Client: The target is DNA replication protein gp18 from Enterobacteriaceae, possibly one domain of it: MRNLTPRQKGTNPRARQTNPRSTVPAFDRERFKETWNCKAKRLGMPTIRSITTSTENGIKRLWSSYLKQCKELGKEPRDIDSILNGYIEHGYQPTQWALGGNPEGKVYGIDTALTQKKIDEILGAGS

The starting nanobody, numbered sequentially: QVQLQESGGGLVQAGGSLRLSCAASGRTSSIAIMGWFRQAPGKEREFVAAVIWASNLTYNADSVKGRFTISRDNAKNTVSLQMNSLKPEDTAVYYCAARELSDGSGESKPYWGQGTQVTVSS

Predicted starting complex, target first:
């Protein structure tokens, strides 16, 4: 019931335009990719060439969680680019598990950084 | 592709030390992480230690922290595992692993060496 459940309601404090599938404001997609890829090269994590549907959903989770936190704390939201890029550069710290310290030696990338669990840990710790 | 050659395994007394080496050859310029895993009979393979090539940061499993040290030799594309204060529980086949820098948003699989046996006798 996608068309009837998620509504474009005025919970966006800046009254920004959203795309038809999302309430996420427009953001600088190339800057976001560069921020991730710079960190990924430094830490040996996979880089990205594009923002896939999976990564889009992770960005939605992050933004929605941030807005909820702002509302609960009575804060005005900052711009989305500051939040997304700050989360990547300053918030996310990969674990040993994510860097290959698991039985399969698998190294995890951006979609692990954008899981709801990781978002909750990072936003909860920082404010 | 990347080929990995382990060396330095063997039999050692409990409390002793052993140094493993792993040399990478082939398309080594794309290596992002190298490390060591081990597998004892009847057990699942477990992580031991790794080094991130670009930053030289290292990580160790809790079970070997303080006893094992991974290091790299930039000039030779080699990682070594210094294993001190060895215990019978460290007995396993030790595998070198290397991961290339991936340009996808998903996972990357490691290259594995053939393994080298380490046996710690009491």
């Amino acid at each position: 019931m996608r068309n009837l459940t998620p509504r474009q309601k005025g919970t966006n404090p800046r009254a920004r335009q959203t795309n038809p599938r999302s309430t996420v404001p427009a953001f600088d997609r190339e800057r976001f990719k560069e921020t991730w890829n710079c960190k990924a090269k430094r830490l040996g994590m996979p880089t990205i060439r594009s923002i896939t549907t999976s990564t889009e959903n992770g960005i939605k989770r992050l933004w929605s969680s941030y807005l909820k936190q702002c509302k609960e704390l009575g804060k005005e939201p900052r711009d989305i680019d500051s939040i997304l890029n700050g989360y990547i550069e300053h918030g996310y710290q990969p674990t040993q598990w994510a860097l290959g310290g698991n039985p399969e030696g698998k190294v995890y990338g951006i979609d692990t950084a954008l899981t709801q669990k990781k978002i909750d840990e990072i936003l909860g710790a920082g404010s | 592709q990347v080929q990995l050659q382990e060396s330095g395994g063997g039999l050692v007394q409990a409390g002793g030390s052993l140094r493993l080496s792993c040399a990478a050859s082939g398309r080594t310029s794309s290596i992002a992480i190298m490390g060591w895993f081990r597998q004892a009979p009847g057990k699942e393979r477990e992580f031991v230690a790794a080094v991130i090539w670009a930053s030289n940061l290292t990580y160790n499993a809790d079970s070997v922290k303080g006893r094992f040290t991974i290091s790299r030799d930039n000039a030779k594309n080699t990682v070594s595992l210094q294993m001190n204060s060895l215990k019978p529980e460290d007995t396993a086949v030790y595998y070198c692993a290397a991961r290339e820098l991936s340009d996808g948003s998903g996972e990357s699989k490691p290259y594995w060496g053939q393994g080298t046996q380490v046996t710690v006798s009491s």

Consultant: All structures and binding changes here are computed predictions, not laboratory measurements.

Client: Does the D103E+S108T variant hold the target more tightly?

Consultant: Seemingly yes, with a far tighter predicted grip, so it becomes the parent. In CDR3, E103 keeps the aspartate's salt bridge to target R49. S108 only grazed the target, whereas T108 rests against target P46 and forms a backbone hydrogen bond with target V107. Binder S105 gains backbone bonds to target I110 and D111. The loop appears better seated, though neither mutation can take sole credit.

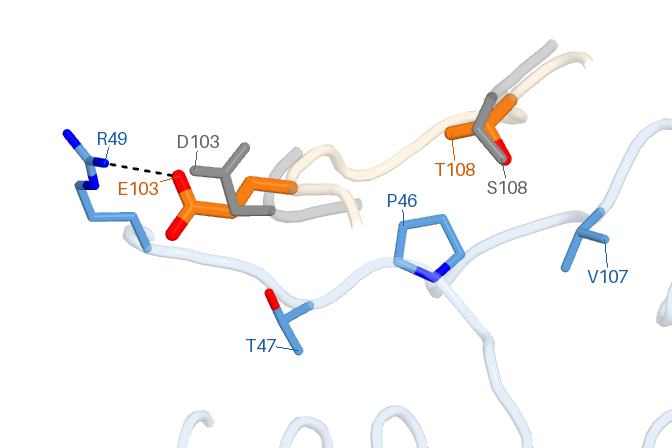
D103E+S108T near target P46, T47, R49 and V107, with old side chains gray, new ones orange and target residues blue. Each close-up shows one of several predicted models, with close polar atoms joined by dashes; a bond that most other predictions lack is treated as absent in the text.

Client: Does I52V+P110L make a better or a worse binder?

Consultant: A worse one, as predicted. V52 in CDR2 still meets target L43 and adds G44, while L110 in CDR3 touches target G105 as proline did. However, binder S105 loses its new backbone bonds, suggesting that CDR3 shifts.

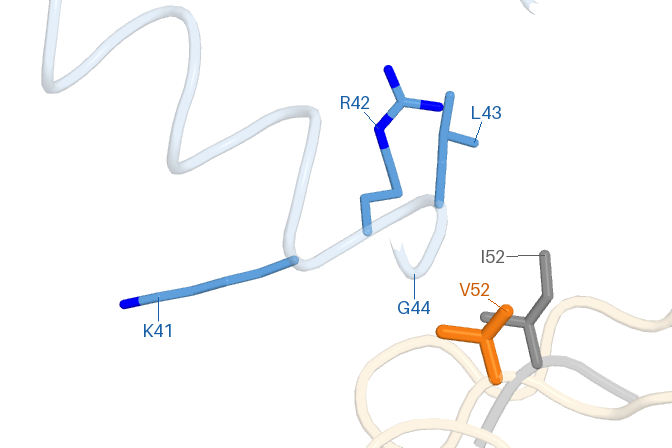
I52V beside target K41, R42, L43 and G44.

Client: Is A32G+R99P harmful or helpful to the complex?

Consultant: Neither; it is modelled as roughly neutral, and the parent stays. Position 32 in CDR1 only brushes target G44 either way. In CDR3, P99 keeps arginine's contact with target V107 but loses its hydrogen bond to the target's G44 backbone, so that bond looks dispensable.

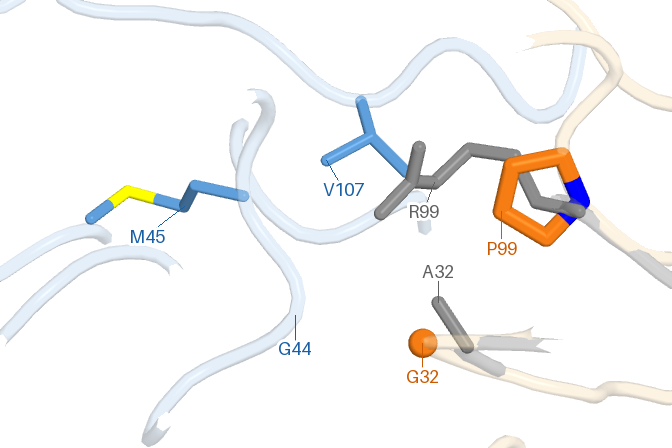
A32G+R99P near target G44, M45 and V107.

Client: Imagine the parent with I52Y+T108W. How would its affinity compare?

Consultant: Predicted affinity is far lower, and no reliable binding arrangement emerges. I52 lay against target L43 and T108 against target P46. Either aromatic replacement may be too bulky.

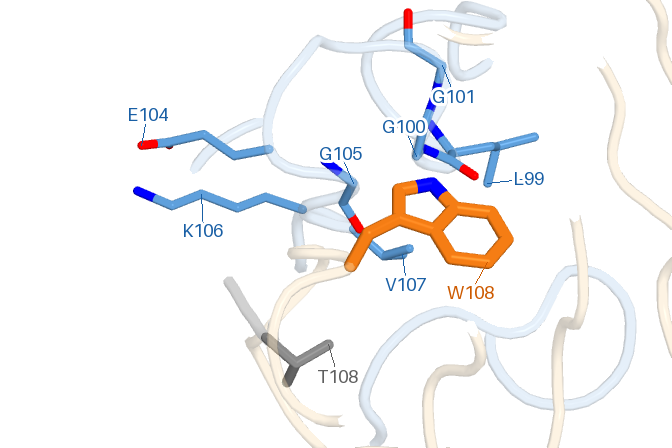
T108W, laid onto the parent's pose, near target L99, G100, G101 and E104 through V107.

Client: Does L57K tighten the hold?

Consultant: Seemingly not; the modelled grip loosens. L57 in CDR2 lightly touches target L43, while lysine finds no lasting contact. A charged side chain may suit this hydrophobic neighbor poorly.

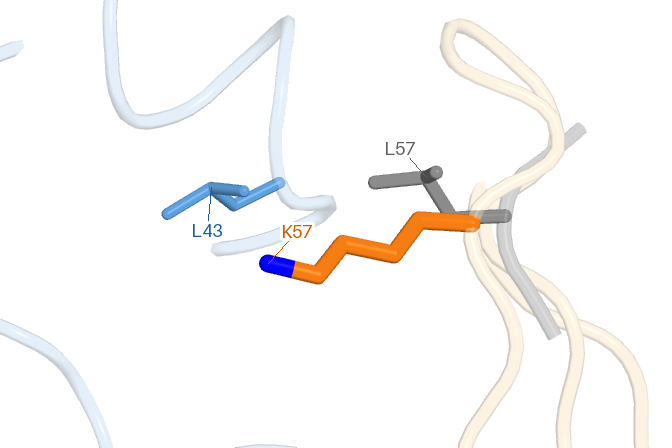
L57K beside target L43.

Client: Is the binder better or worse with R99L?

Consultant: Better, by prediction, and this is the new parent. Leucine gives up the hydrogen bond to target G44 but still sits against target V107. A compact hydrophobic side chain probably suits that valine better than a long, charged one.

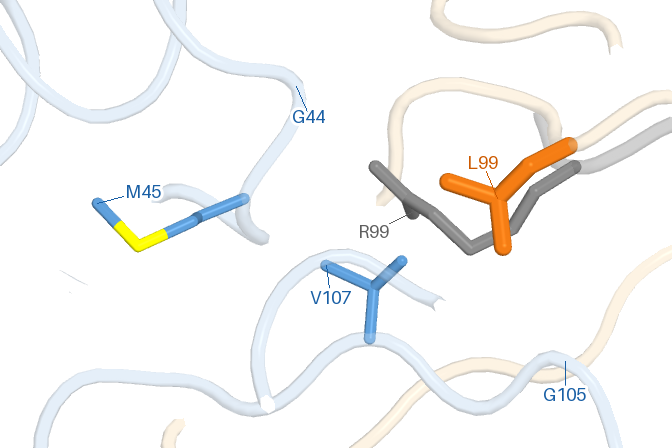
R99L among target G44, M45, G105 and V107.

Client: Does G106D harm or help the complex?

Consultant: It is predicted to harm it. This CDR3 position keeps its backbone bond to target G109, but the new carboxylate presses against the negatively charged target D111. Binder S105 loses its hydrogen bonds to target I110 and D111, plausibly because repulsion displaces the loop.

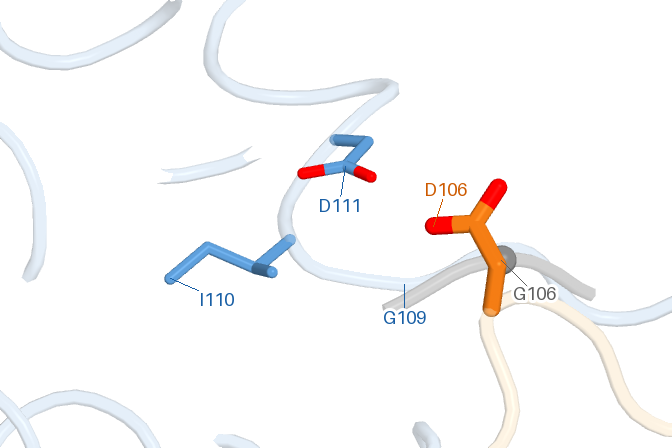
G106D near target G109, I110 and D111.

Client: How would affinity compare with S55V+Y59F, both in CDR2?

Consultant: Expected affinity is higher, and both mutations carry forward. V55 trades serine's hydrogen bond to the target's R42 backbone for packing against that residue. F59 stays against target Q96 and L99, without tyrosine's bond to the latter's backbone. Binder L101 also gains contact with target K41. Nonpolar contact seems to outweigh the lost bonds, though the individual contributions are unknown.

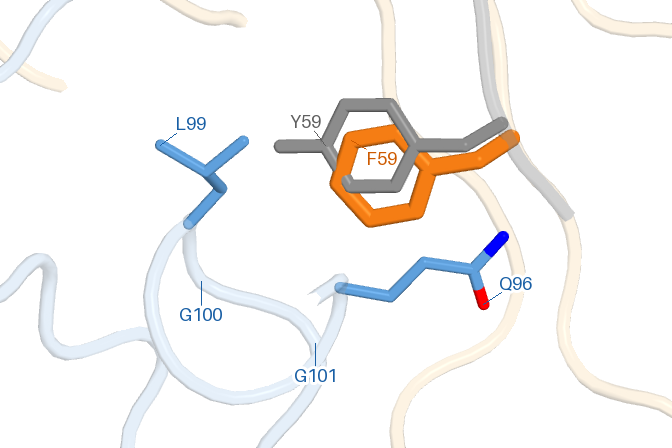
Y59F beside target Q96, L99, G100 and G101.

Client: Does the A32H+L101S variant grip more tightly?

Consultant: Seemingly not; the predicted grip is far looser, with no dependable pose. In the parent, A32 touches target G44, and L101 in CDR3 covers target K41 and G44. Histidine may crowd this patch, or serine may leave it uncovered.

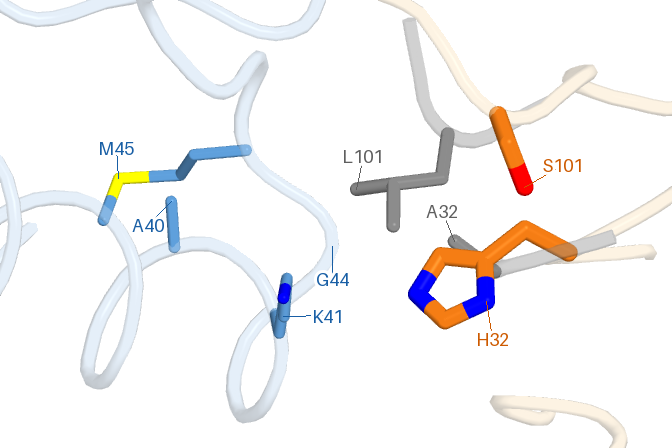
A32H+L101S near target A40, K41, G44 and M45.

Client: Does G104L give a better or a worse binder?

Consultant: A far worse one in the prediction. The backbone bond from this CDR3 position to target T47 survives, and binder E103 loses its packing against target R49. That hardly explains so large a drop; perhaps the loop needs a shape that glycine adopts more easily.

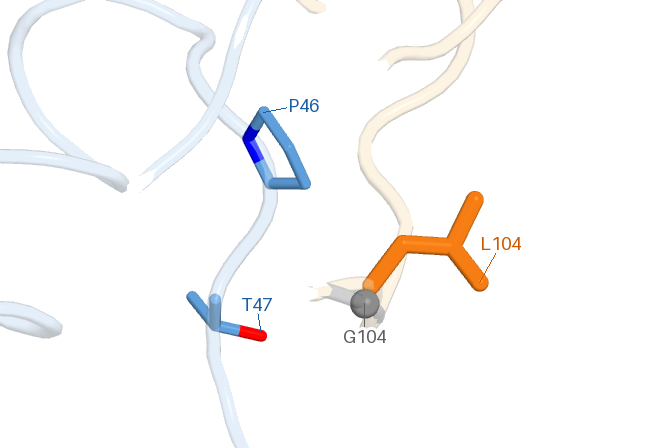
G104L beside target P46 and T47.

Client: Is A54L+E103D harmful or helpful?

Consultant: Very harmful, as modelled, leaving no credible pose. A54 in CDR2 sat against target R42, and E103 paired with target R49. Leucine may crowd the first site, or aspartate may fit the second less well, although it formed that salt bridge in the starting design.

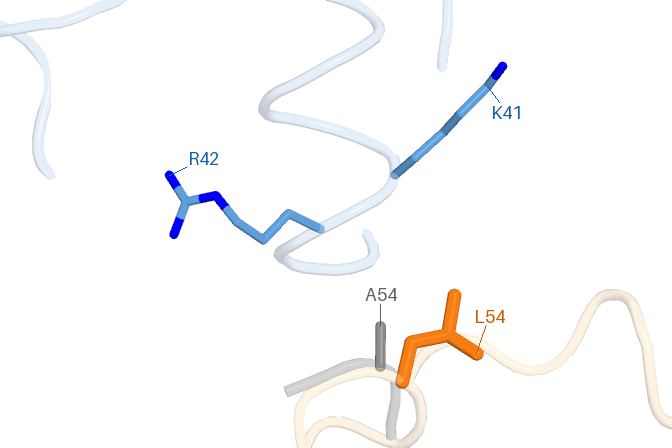
A54L, laid onto the parent's pose, beside target K41 and R42.

Client: Imagine changing only L99E. What happens to affinity?

Consultant: Computed affinity falls sharply, and the binding arrangement becomes uncertain. Glutamate replaces the leucine against target V107, where burying a negative charge would probably be costly.

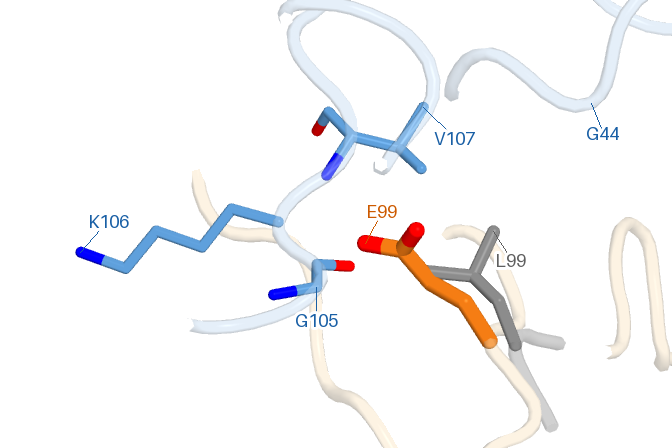
L99E, laid onto the parent's pose, among target G44, G105, K106 and V107.

Client: Does A54L+E107D hold on more tightly?

Consultant: Seemingly not; the predicted hold weakens. L54 only skims target K41 and R42, losing alanine's close fit. In CDR3, the shorter D107 still touches target Y108 but loses glutamate's salt bridge to target K106. Either loss could matter.

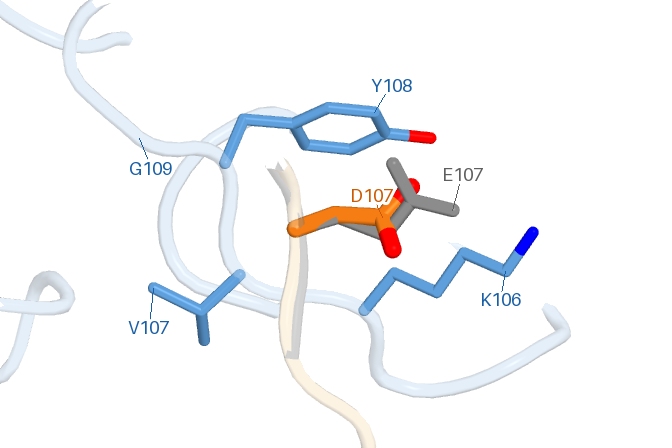
E107D near target K106, V107, Y108 and G109.

Client: Is the binder better or worse with L99P+S102I?

Consultant: Far worse, by prediction. P99 still meets target V107. I102 in CDR3 keeps one backbone bond to target T47 but loses serine's second hydrogen bond there, and binder L101 comes away from target K41 and G44. Proline was tolerated earlier, but in place of arginine rather than leucine, so isoleucine cannot take all the blame.

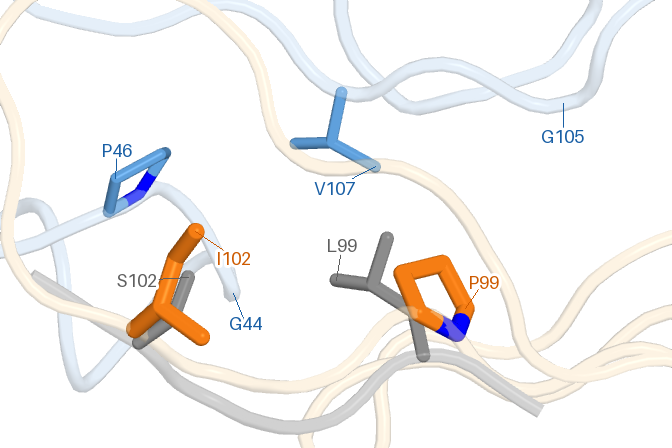
L99P+S102I near target G44, P46, G105 and V107.

Client: Does L99F harm or help?

Consultant: It does severe harm to the modelled complex. Phenylalanine keeps the contact with target V107 and adds target G100 and G105, while the binder's framework W112 loses target E104. The ring may be too large, wedging against the target's loop, so extra contacts need not mean a better fit.

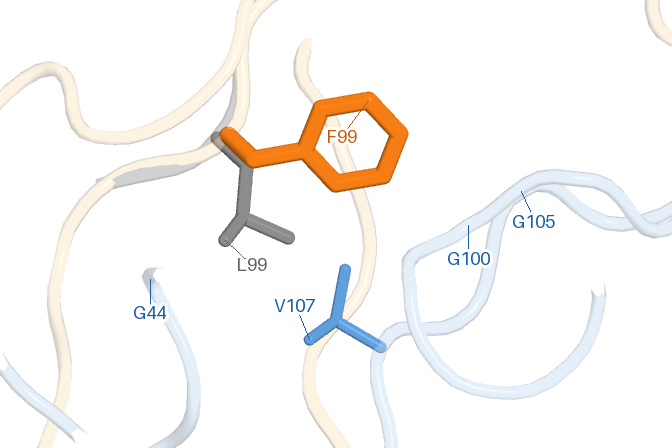
L99F among target G44, G100, G105 and V107.

Client: How would affinity compare with F59E+P110K?

Consultant: Predicted affinity is far lower, without a convincing pose. F59 lay against target Q96 and L99, and P110 against target G105. Both become flexible, charged residues, which probably replace those nonpolar contacts poorly.

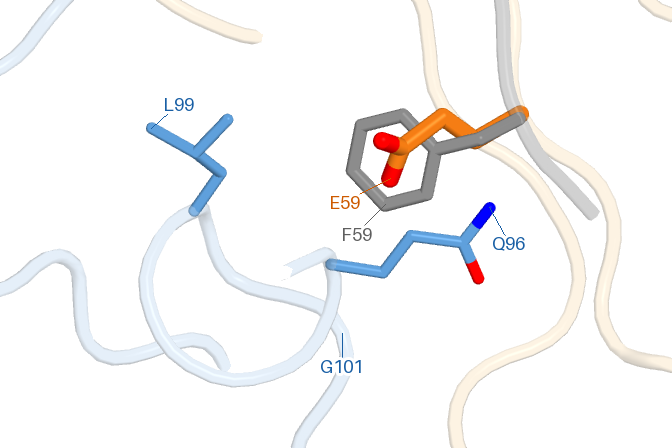
F59E, laid onto the parent's pose, near target Q96, L99 and G101.

Client: Does V55A+L101I strengthen the grip?

Consultant: Seemingly not; the computed grip is far weaker, and no trustworthy pose remains. Alanine offers less surface to target R42 than valine did, and isoleucine's earlier branching may fit target K41 and G44 poorly. The two effects cannot be separated.

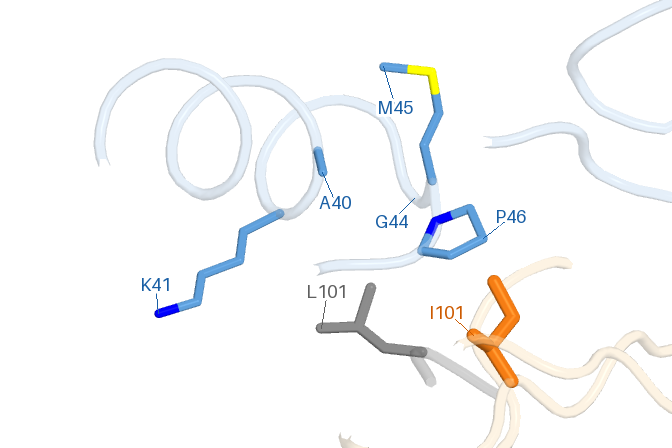
L101I near target A40, K41, G44, M45 and P46.

Client: Which design is best overall?

Consultant: The one carrying S55V+Y59F+R99L+D103E+S108T, predicted to bind far better than the start, with a confidently modelled interface: QVQLQESGGGLVQAGGSLRLSCAASGRTSSIAIMGWFRQAPGKEREFVAAVIWAVNLTFNADSVKGRFTISRDNAKNTVSLQMNSLKPEDTAVYYCAALELSEGSGETKPYWGQGTQVTVSS

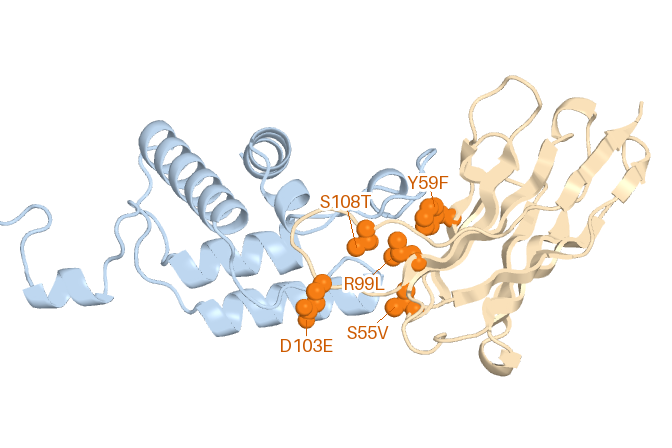
The final complex, with the target pale blue, the binder pale orange and side chains that differ from the start as orange spheres.

Client: What does this target want from a binder?

Consultant: The predictions favor a CDR3 that hydrogen-bonds along the target's backbone: binder S102 and G104 to target T47, and binder S105, G106 and T108 to the target's V107 to D111 stretch. Glutamates at binder 103 and 107 reach target R49 and K106.

They also favor closely fitted nonpolar side chains. Binder L99 suits target V107, and binder F59 covers target Q96 and L99. Binder A32, I33, I52, A54, V55 and L101 line the target's K41 to G44 patch, while binder P110 and framework residues meet its G101 to G105 loop.

They disfavor glutamate or phenylalanine at binder 99, lysine at 57, leucine at 104, and an acid at 106 facing target D111. Less certainly, since those mutations come in pairs, they disfavor extra bulk at binder 32, 52, 54 and 108, charge at 59 and 110, shorter acids at 103 and 107, and replacing L101 or S102.